# Reading a nanobody interface on a SIR2-family deacetylase

The target is an NAD-dependent protein deacetylase of the SIR2 family, an enzyme class that uses NAD to remove acetyl groups from lysine; the chain shown may be one domain of it. The binder is a nanobody, whose three loops, CDR1, CDR2 and CDR3, make the contacts.

Target: MTDQERILGEIEACEKLLIGMGEEWKSESVPDMKSLYEKLDRLIKDKDYFIVTTVTDGEIFKSTLEKSRIVAPCGNVTWRQCSKSCTKDIWEPDEILNDICPHCNAPLTGNTIEAENYIEEGYLPQWKAYTTWLAGTLNKRLLVLELGVGFKTPTVIRWPFEKTVSINKKAYMYRIHESLSQLPETVKGKAAGVSENSLEFFRNL

Starting nanobody: QVQLVESGGGLVQAGGSLRLSCAASGFTATINEWAWYRQAPGKEREWVAAIWVIADDTKYADSVKGRFTISRDNAKNTVYLQMNSLKPEDTAVYYCYVLSIREYWGQGTQVTVSA

Predicted starting complex, target first:
């Protein structure tokens, strides 16, 4: 049985599905990224899922995946914020033509954790939805998938997902990453690593 | 601005008790985890106890199980560490830790347990 066959069977069987998307899912130099998101949607649209992504390019939000089931705590480069945080306003690209804050004339910057004064209020409604949903997975058959999640921002996916799996007796995790699929002792017997690039993995589903 | 302020450290005789507190302020994101770490002189910082907020799940290092209790007060945005039956090897600087989208550390509070 291939890892693909095993994971497809686990998706079908789970009650709750938690997905973490990381660095391997950047759109840069990935011409078929849109089709990969569409393939993911076809696989999971009938499941009770939530997606946490650290990818900041905003491409997931252009897909058919349900936006209400996605949280991006690291932000989104297509969202603009004041570089001085003079306001909590966040603008989409078509709302601001010259990339200058209309309140204080400071340059705008991407609304991401790389901003000096990152405005977190942009993602907070979805973070609340996520944590509420996650609390509802306790004592449920929870499948956890890490898709290309490295150590760039381990506080967002890596560490919380390991904790989630360790405390939920019915949880199981697959960590899919070309070179960083290793698992800590805290999830022993409740997780498996797949040493493969997660985009390539999904192309072959 | 995020701040973590520990209190409750001090000098105590072996077998005694102390209660540490850590108040958090300035957080806009939901806190995922509260924890206590400690660092004895010349040693690496080690984990002591944690609460995972979503499940209210508490865990303890083997060296403190049955003696220490971690708890929190959501209304005060505060975590506590009740330390009972203290031993000289519990002497360390105790650090409050919060996991949100980033890690946050307190300044530390000294606990000294005399023989």

Residues are numbered sequentially along each chain as shown, not by an antibody scheme. All structures and outcomes here are computed by a structure prediction model, and none has been tested by experiment.

The chemical problem is a mixed surface. Target helices present tryptophans (W127, W159) and aliphatic side chains (L124, L134, I167) beside a positive charge, K163, while a nearby loop brings the acidic E120. A binder must cover the greasy parts without leaving polar groups unsatisfied.

In the starting model, CDR1 places T28 on target L124 and T30 on W127. In CDR2, W52 covers P160, K163 and I167, I54 meets L134 and A135, and D57 forms a salt bridge with K163 while touching I167. In CDR3, L99 rests on T155, I101 meets E120 and Y123 and makes a backbone hydrogen bond to T155, and E103 lies against W159. Each step below edits the best design so far, called the parent.

## A29M and K59Y

This step edits A29 in CDR1 and K59 in CDR2. The pair is predicted to bind far worse, so the parent stays. Binder A29 only grazes target E120, Y123 and L124; M29 settles on L124. K59 has slight contact with K163, and Y59 gains a hydrogen bond to it. Meanwhile, D57 loses both its salt bridge with K163 and its contact with I167. Losing that charge pair may outweigh the new contacts, though the two edits can't be separated.

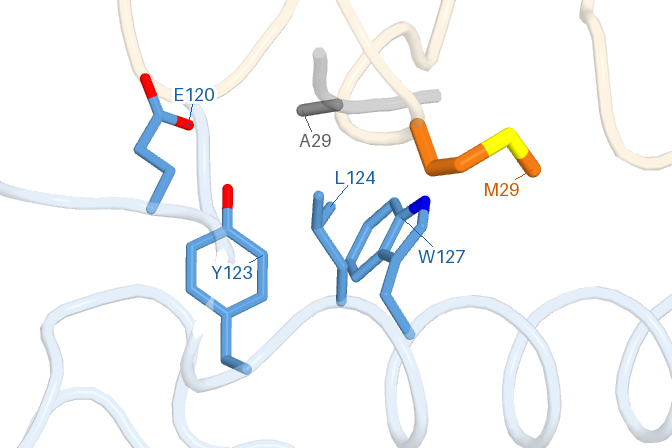
A29M with target E120, Y123, L124 and W127; the old side chain is gray, the new one orange and the target's residues blue. Throughout, dashed lines are the polar contacts of just the one model drawn; some don't hold up in repeat predictions, and the text doesn't count them.

## W52I and Y97N

The edits fall on W52 in CDR2 and Y97 in CDR3. Predicted binding is far weaker, and the parent is kept. W52 spans target P160, K163 and I167, whereas Y97 lightly meets W159. The model can't place the edited binder reliably, so no new contacts can be read. Isoleucine is smaller than tryptophan and has no aromatic ring, which probably leaves part of this surface uncovered, but Y97N may share the blame.

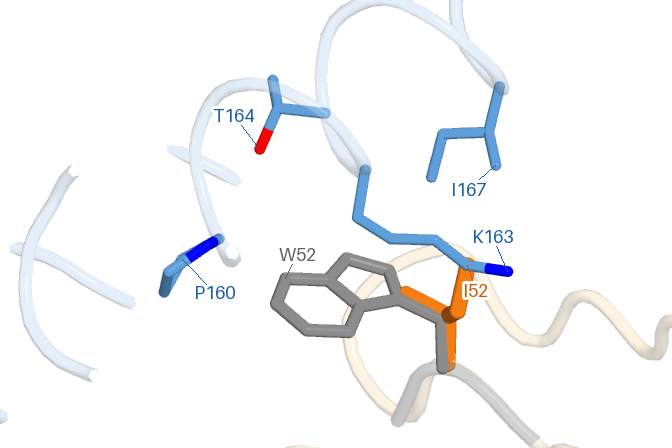
W52I laid onto the parent's pose, with target P160, K163, T164 and I167.

## W52F and L99G

Here W52 becomes another aromatic residue, and L99 in CDR3 loses its side chain. The result is a far poorer predicted binder, and the parent carries on. W52 covers target P160, K163 and I167, and L99 sits on T155; the edited design has no dependable placement. Phenylalanine keeps an aromatic ring but is smaller than tryptophan, and glycine offers no side chain to T155. Either loss could matter, and this step doesn't say which dominates.

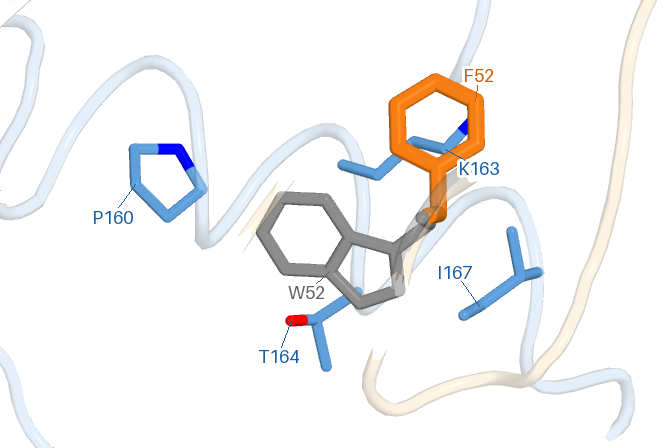
W52F laid onto the parent's pose, with target P160, K163, T164 and I167.

## N32Q and E33Y

Two neighbors in CDR1 change: N32 gains length, and E33 trades its charge for an aromatic ring. The pair is predicted to bind far worse, leaving the parent in place. In the parent, N32 only brushes target W127 and P160, and E33 holds no lasting contact. The variant's pose is too uncertain to interpret, so the contacts don't explain the size of the drop.

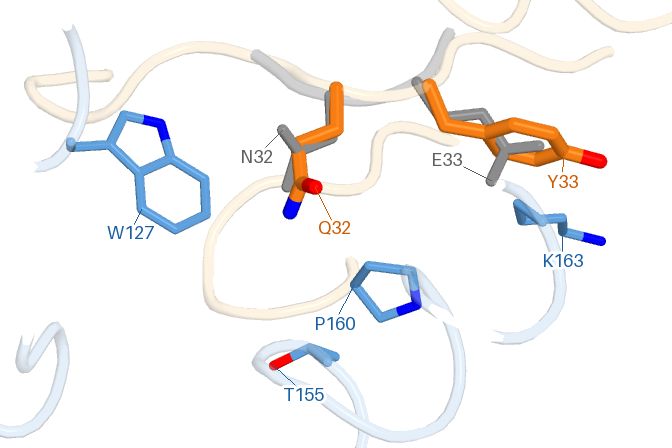
N32Q and E33Y with target W127, T155, P160 and K163.

## T30L and I54S

One edit makes CDR1 greasier at T30; the other makes CDR2 more polar at I54. Together they give a far poorer predicted binder, so the parent is unchanged. T30 meets target W127, and I54 lies on L134 and A135. No trustworthy pose emerges for the variant. Serine is small and polar, a likely mismatch for the nonpolar L134 and A135, but T30L could also contribute.

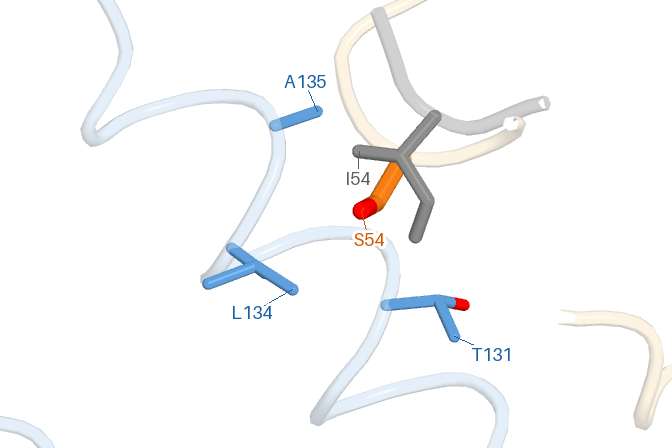
I54S with target T131, L134 and A135.

## R102T and E103D

Both edits lie in CDR3: R102 loses its charge, while E103 keeps its charge on a shorter side chain. Predicted binding is far weaker, and the parent remains. R102 makes slight contact with target I113, Y118, E120 and T155, and E103 rests against W159. The model gives the variant no secure position. The missing positive charge near E120 may hurt, as may the shorter reach toward W159; the step leaves both possibilities open.

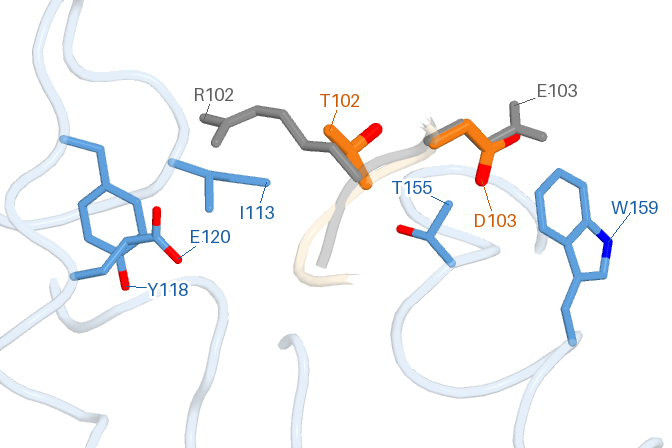
R102T and E103D laid onto the parent's pose, with target I113, Y118, E120, T155 and W159.

## E33F and E103G

E33 in CDR1 becomes aromatic, and E103 in CDR3 becomes glycine. The double edit is predicted to bind far worse; the parent goes forward untouched. E33 has no stable target contact in this parent, but E103 lies on target W159. The variant's placement is unreliable. Glycine has no side chain with which to keep the W159 contact, a plausible cost, though E33F is not cleared.

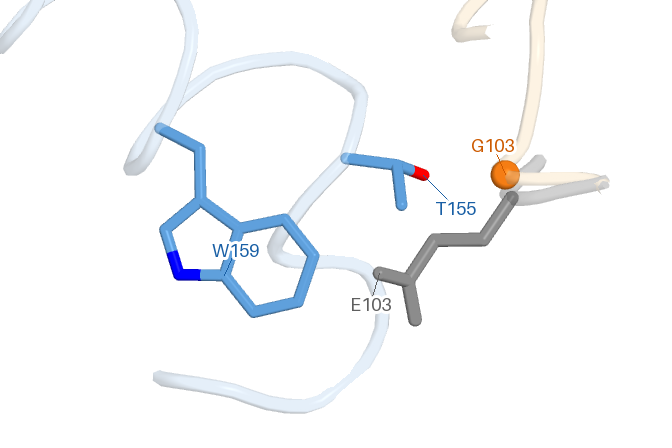
E103G laid onto the parent's pose, with target T155 and W159.

## L99R

A single edit puts a long, positively charged side chain at L99 in CDR3. It is a far poorer predicted binder, and the parent holds. L99 rests on target T155. R99 still does, adding contact with P160 and a side-chain hydrogen bond to the backbone of T155, while D57 loses I167. More contacts at the edited position do not mean better predicted binding: a bulky charge probably suits this spot less well than a compact nonpolar group.

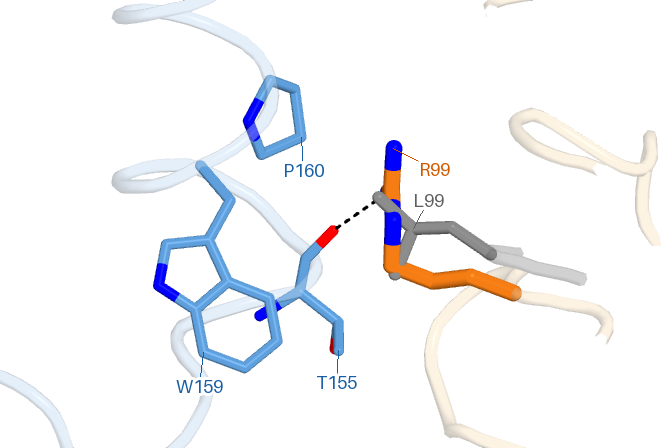
L99R with target T155, W159 and P160.

## S100R and R102S

This step adds a positive charge at S100 and removes one at R102, both in CDR3. The variant is predicted to bind far worse, so it is set aside. S100 lightly meets target T155, while R102 skims I113, Y118, E120 and T155. The new pose can't be trusted. The total charge is unchanged, so its position may matter, with R102 nearer the acidic E120; the edits remain confounded.

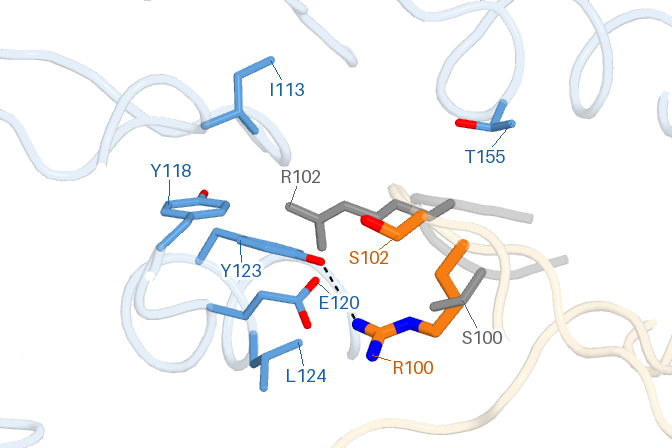
S100R and R102S with target I113, Y118, E120, Y123, L124 and T155.

## Y97F

This CDR3 edit removes only a hydroxyl and keeps the aromatic ring. Even so, predicted binding is far weaker, and the parent stays. Y97 makes marginal contact with target W159, and F97 makes no steady contact at all. The lost hydroxyl may matter, but the parent shows no hydrogen bond from it to the target, so the contacts leave a drop this large unexplained.

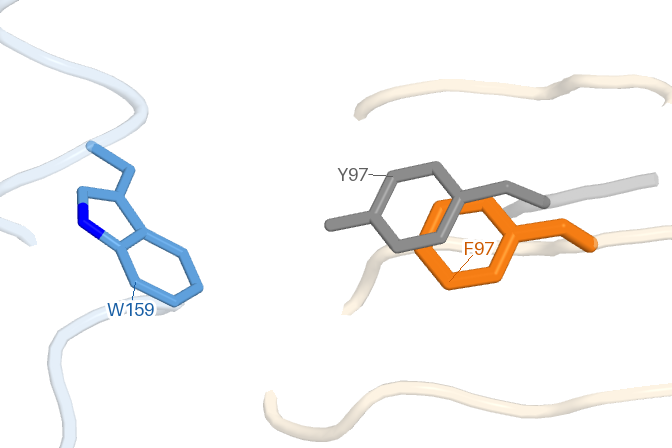
Y97F with target W159.

## T30S

This CDR1 edit trims T30 by one methyl group and keeps its hydroxyl. It is a better predicted binder and becomes the new parent. T30 touches target W127; S30 does too, and also hydrogen-bonds to it. Elsewhere I101 gains V156 and R102 gains I113, while W52 gives up I167. A small side chain with a hydroxyl probably suits the edge of W127, combining contact with polarity.

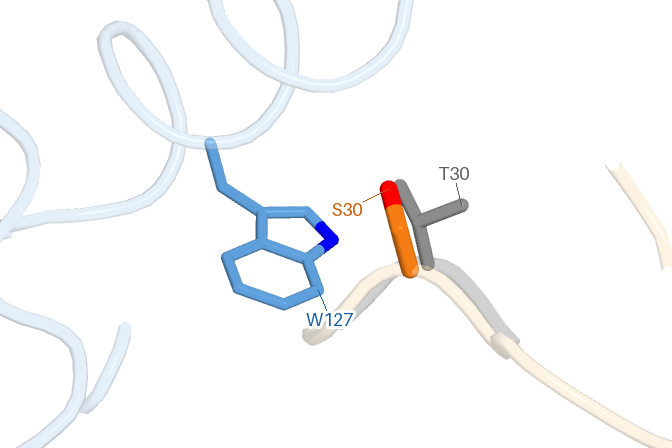
T30S with target W127.

## D57E and I101L

D57 in CDR2 grows longer with its charge intact, and I101 in CDR3 changes shape but not size. The pair is predicted to bind worse, and the T30S parent is retained. D57 contacts target I167, which E57 hardly reaches. I101 meets Y118, E120 and V156; L101 keeps Y118, exchanges the other two for P73 and I113, and preserves the backbone hydrogen bond to T155. S30 also loses its contact with W127. Charge alone may not be enough at position 57, where length could matter too, but I101L clouds the reading.

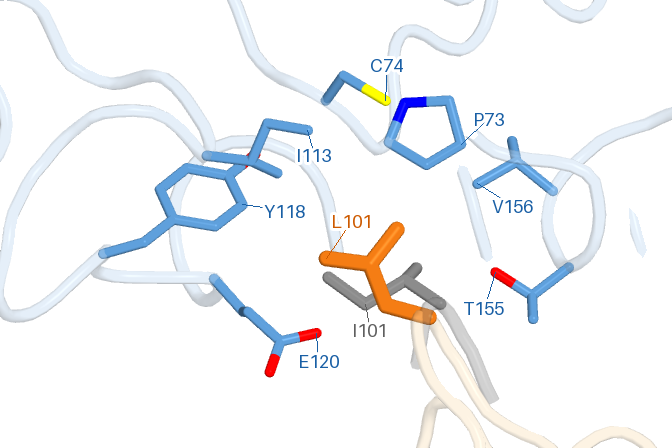
I101L with target P73, C74, I113, Y118, E120, T155 and V156.

## E33T

E33 in CDR1 is replaced by a shorter, neutral residue. This variant is predicted to bind far worse, and the parent survives. In this parent, unlike the starting model, E33 forms a salt bridge with target K163. The variant can't be positioned with confidence. Threonine has no negative charge to pair with K163, the likeliest reason for the loss.

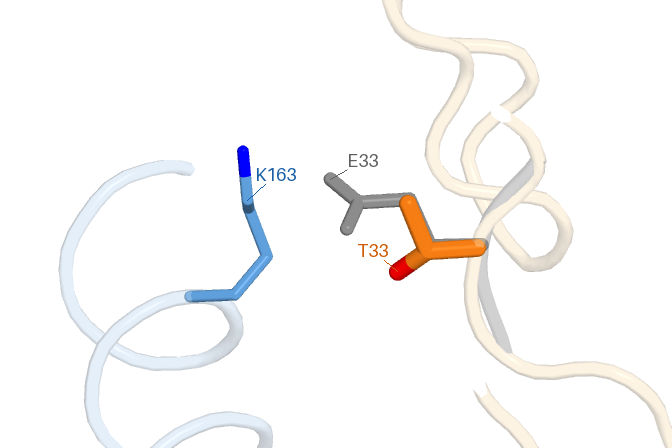
E33T laid onto the parent's pose, with target K163.

## L99I and S100G

Neighboring CDR3 residues change: L99 is reshaped without losing its nonpolar character, and S100 loses its side chain. The double edit is predicted to bind better and is carried forward as the parent. L99 touches target T155 and W159; I99 keeps only T155, and G100, like S100, merely skims T155. The larger shift is in CDR2, where W52 gains L138, T164 and I167 but leaves P160, and A55 leaves L138. Broader nonpolar coverage by W52 may explain the gain, which can't be credited to either edit alone.

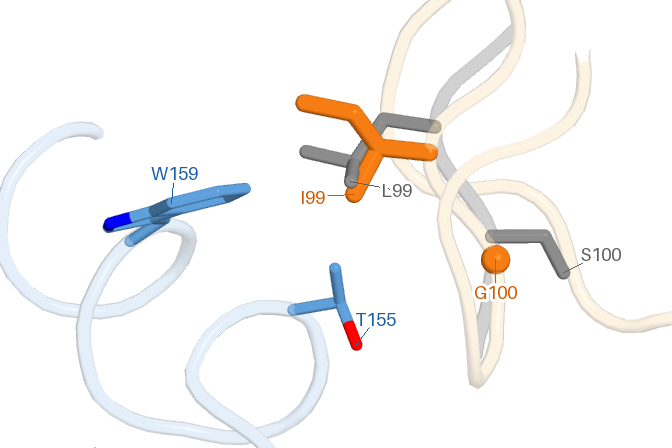
L99I and S100G with target T155 and W159.

## N32F

A polar CDR1 residue becomes a large aromatic one. Predicted binding is weaker, so the parent is kept. N32 contacts target W127 and P160, and its side chain hydrogen-bonds to the backbone of T155. F32 keeps both contacts and adds L134, while nearby F27 gains L124, but the hydrogen bond is gone. Phenylalanine's side chain can't replace it, and the extra greasy contact apparently doesn't compensate.

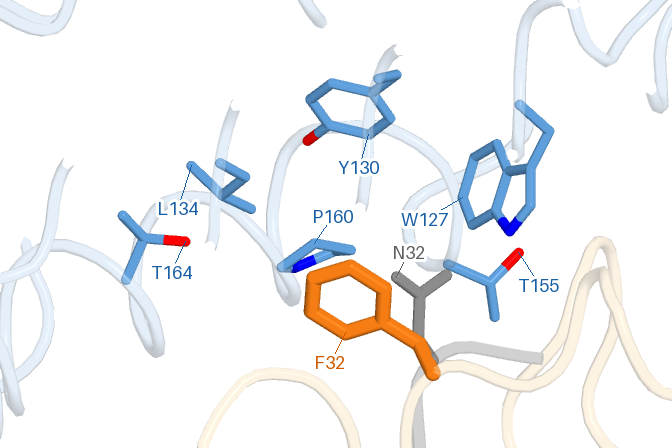
N32F with target W127, Y130, L134, T155, P160 and T164.

## I54V and I101V

Two isoleucines, one in CDR2 and one in CDR3, each lose one carbon. The result is a poorer predicted binder, and the parent stands. I54 meets target T131, L134 and A135; V54 loses T131. I101 touches P73, I113, Y118 and E120; V101 swaps Y118 for Y123 and keeps its backbone hydrogen bond to T155. W52 also loses L138. Valine's smaller size probably fills these nonpolar spots less fully, though the two losses can't be divided.

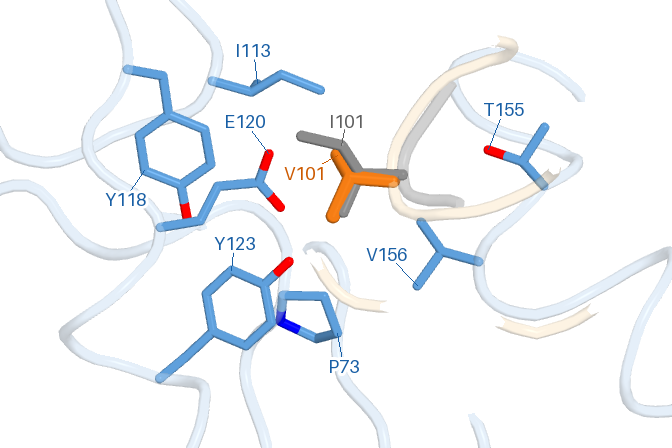
I101V with target P73, I113, Y118, E120, Y123, T155 and V156.

## The best design

The best design carries T30S, L99I and S100G, and is predicted to bind far better than the start. Its modelled interface is confident.

Best nanobody: QVQLVESGGGLVQAGGSLRLSCAASGFTASINEWAWYRQAPGKEREWVAAIWVIADDTKYADSVKGRFTISRDNAKNTVYLQMNSLKPEDTAVYYCYVIGIREYWGQGTQVTVSA

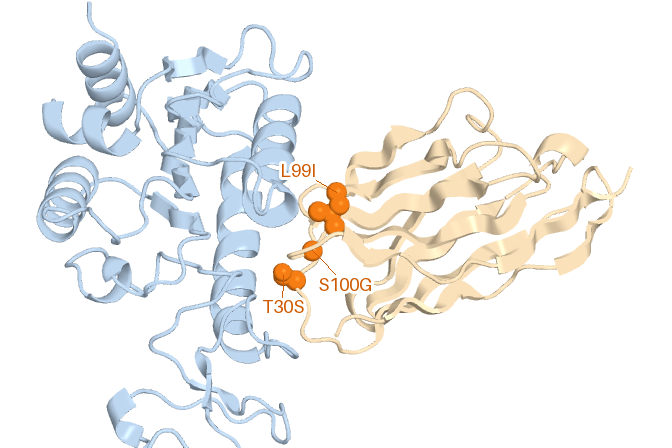
The whole final complex, with the target pale blue, the binder pale orange and the side chains that differ from the start shown as orange spheres.

## What this target wants from a binder

The predictions favor a broad nonpolar center with polar groups placed precisely around it. In CDR2, W52 spans target L138, K163, T164 and I167, and I54 covers T131, L134 and A135. Keep the large aromatic residue at 52 and a full-sized aliphatic one at 54; smaller or more polar replacements fared worse, although always alongside another edit.

K163 calls for negative charge. D57 pairs with it in the final model, and the longer glutamate did worse in a paired edit. E33 is also best kept: all its neutral replacements did far worse, one of them as a single edit, although its salt bridge appears in only some models.

In CDR1, position 30 favors a small hydroxyl-bearing residue near W127 and Y123, and N32 should keep its side-chain hydrogen bond to the backbone of T155. Extra aromatic surface there did not make up for losing it.

In CDR3, position 99 favors a compact aliphatic residue over arginine, and I101 looks better left alone than changed to leucine or valine, though both came in pairs. Keep R102 near I113 and E103 against W159, with the caution that their edits were never isolated. Glycine at 100 is compatible with the best design, but its own effect is unknown. Y97 should keep its hydroxyl, even though the contacts don't show why.

Above all, avoid judging an edit by its new contacts alone. Several variants gained contacts at the edited position yet were predicted to bind worse, some while losing a salt bridge or hydrogen bond.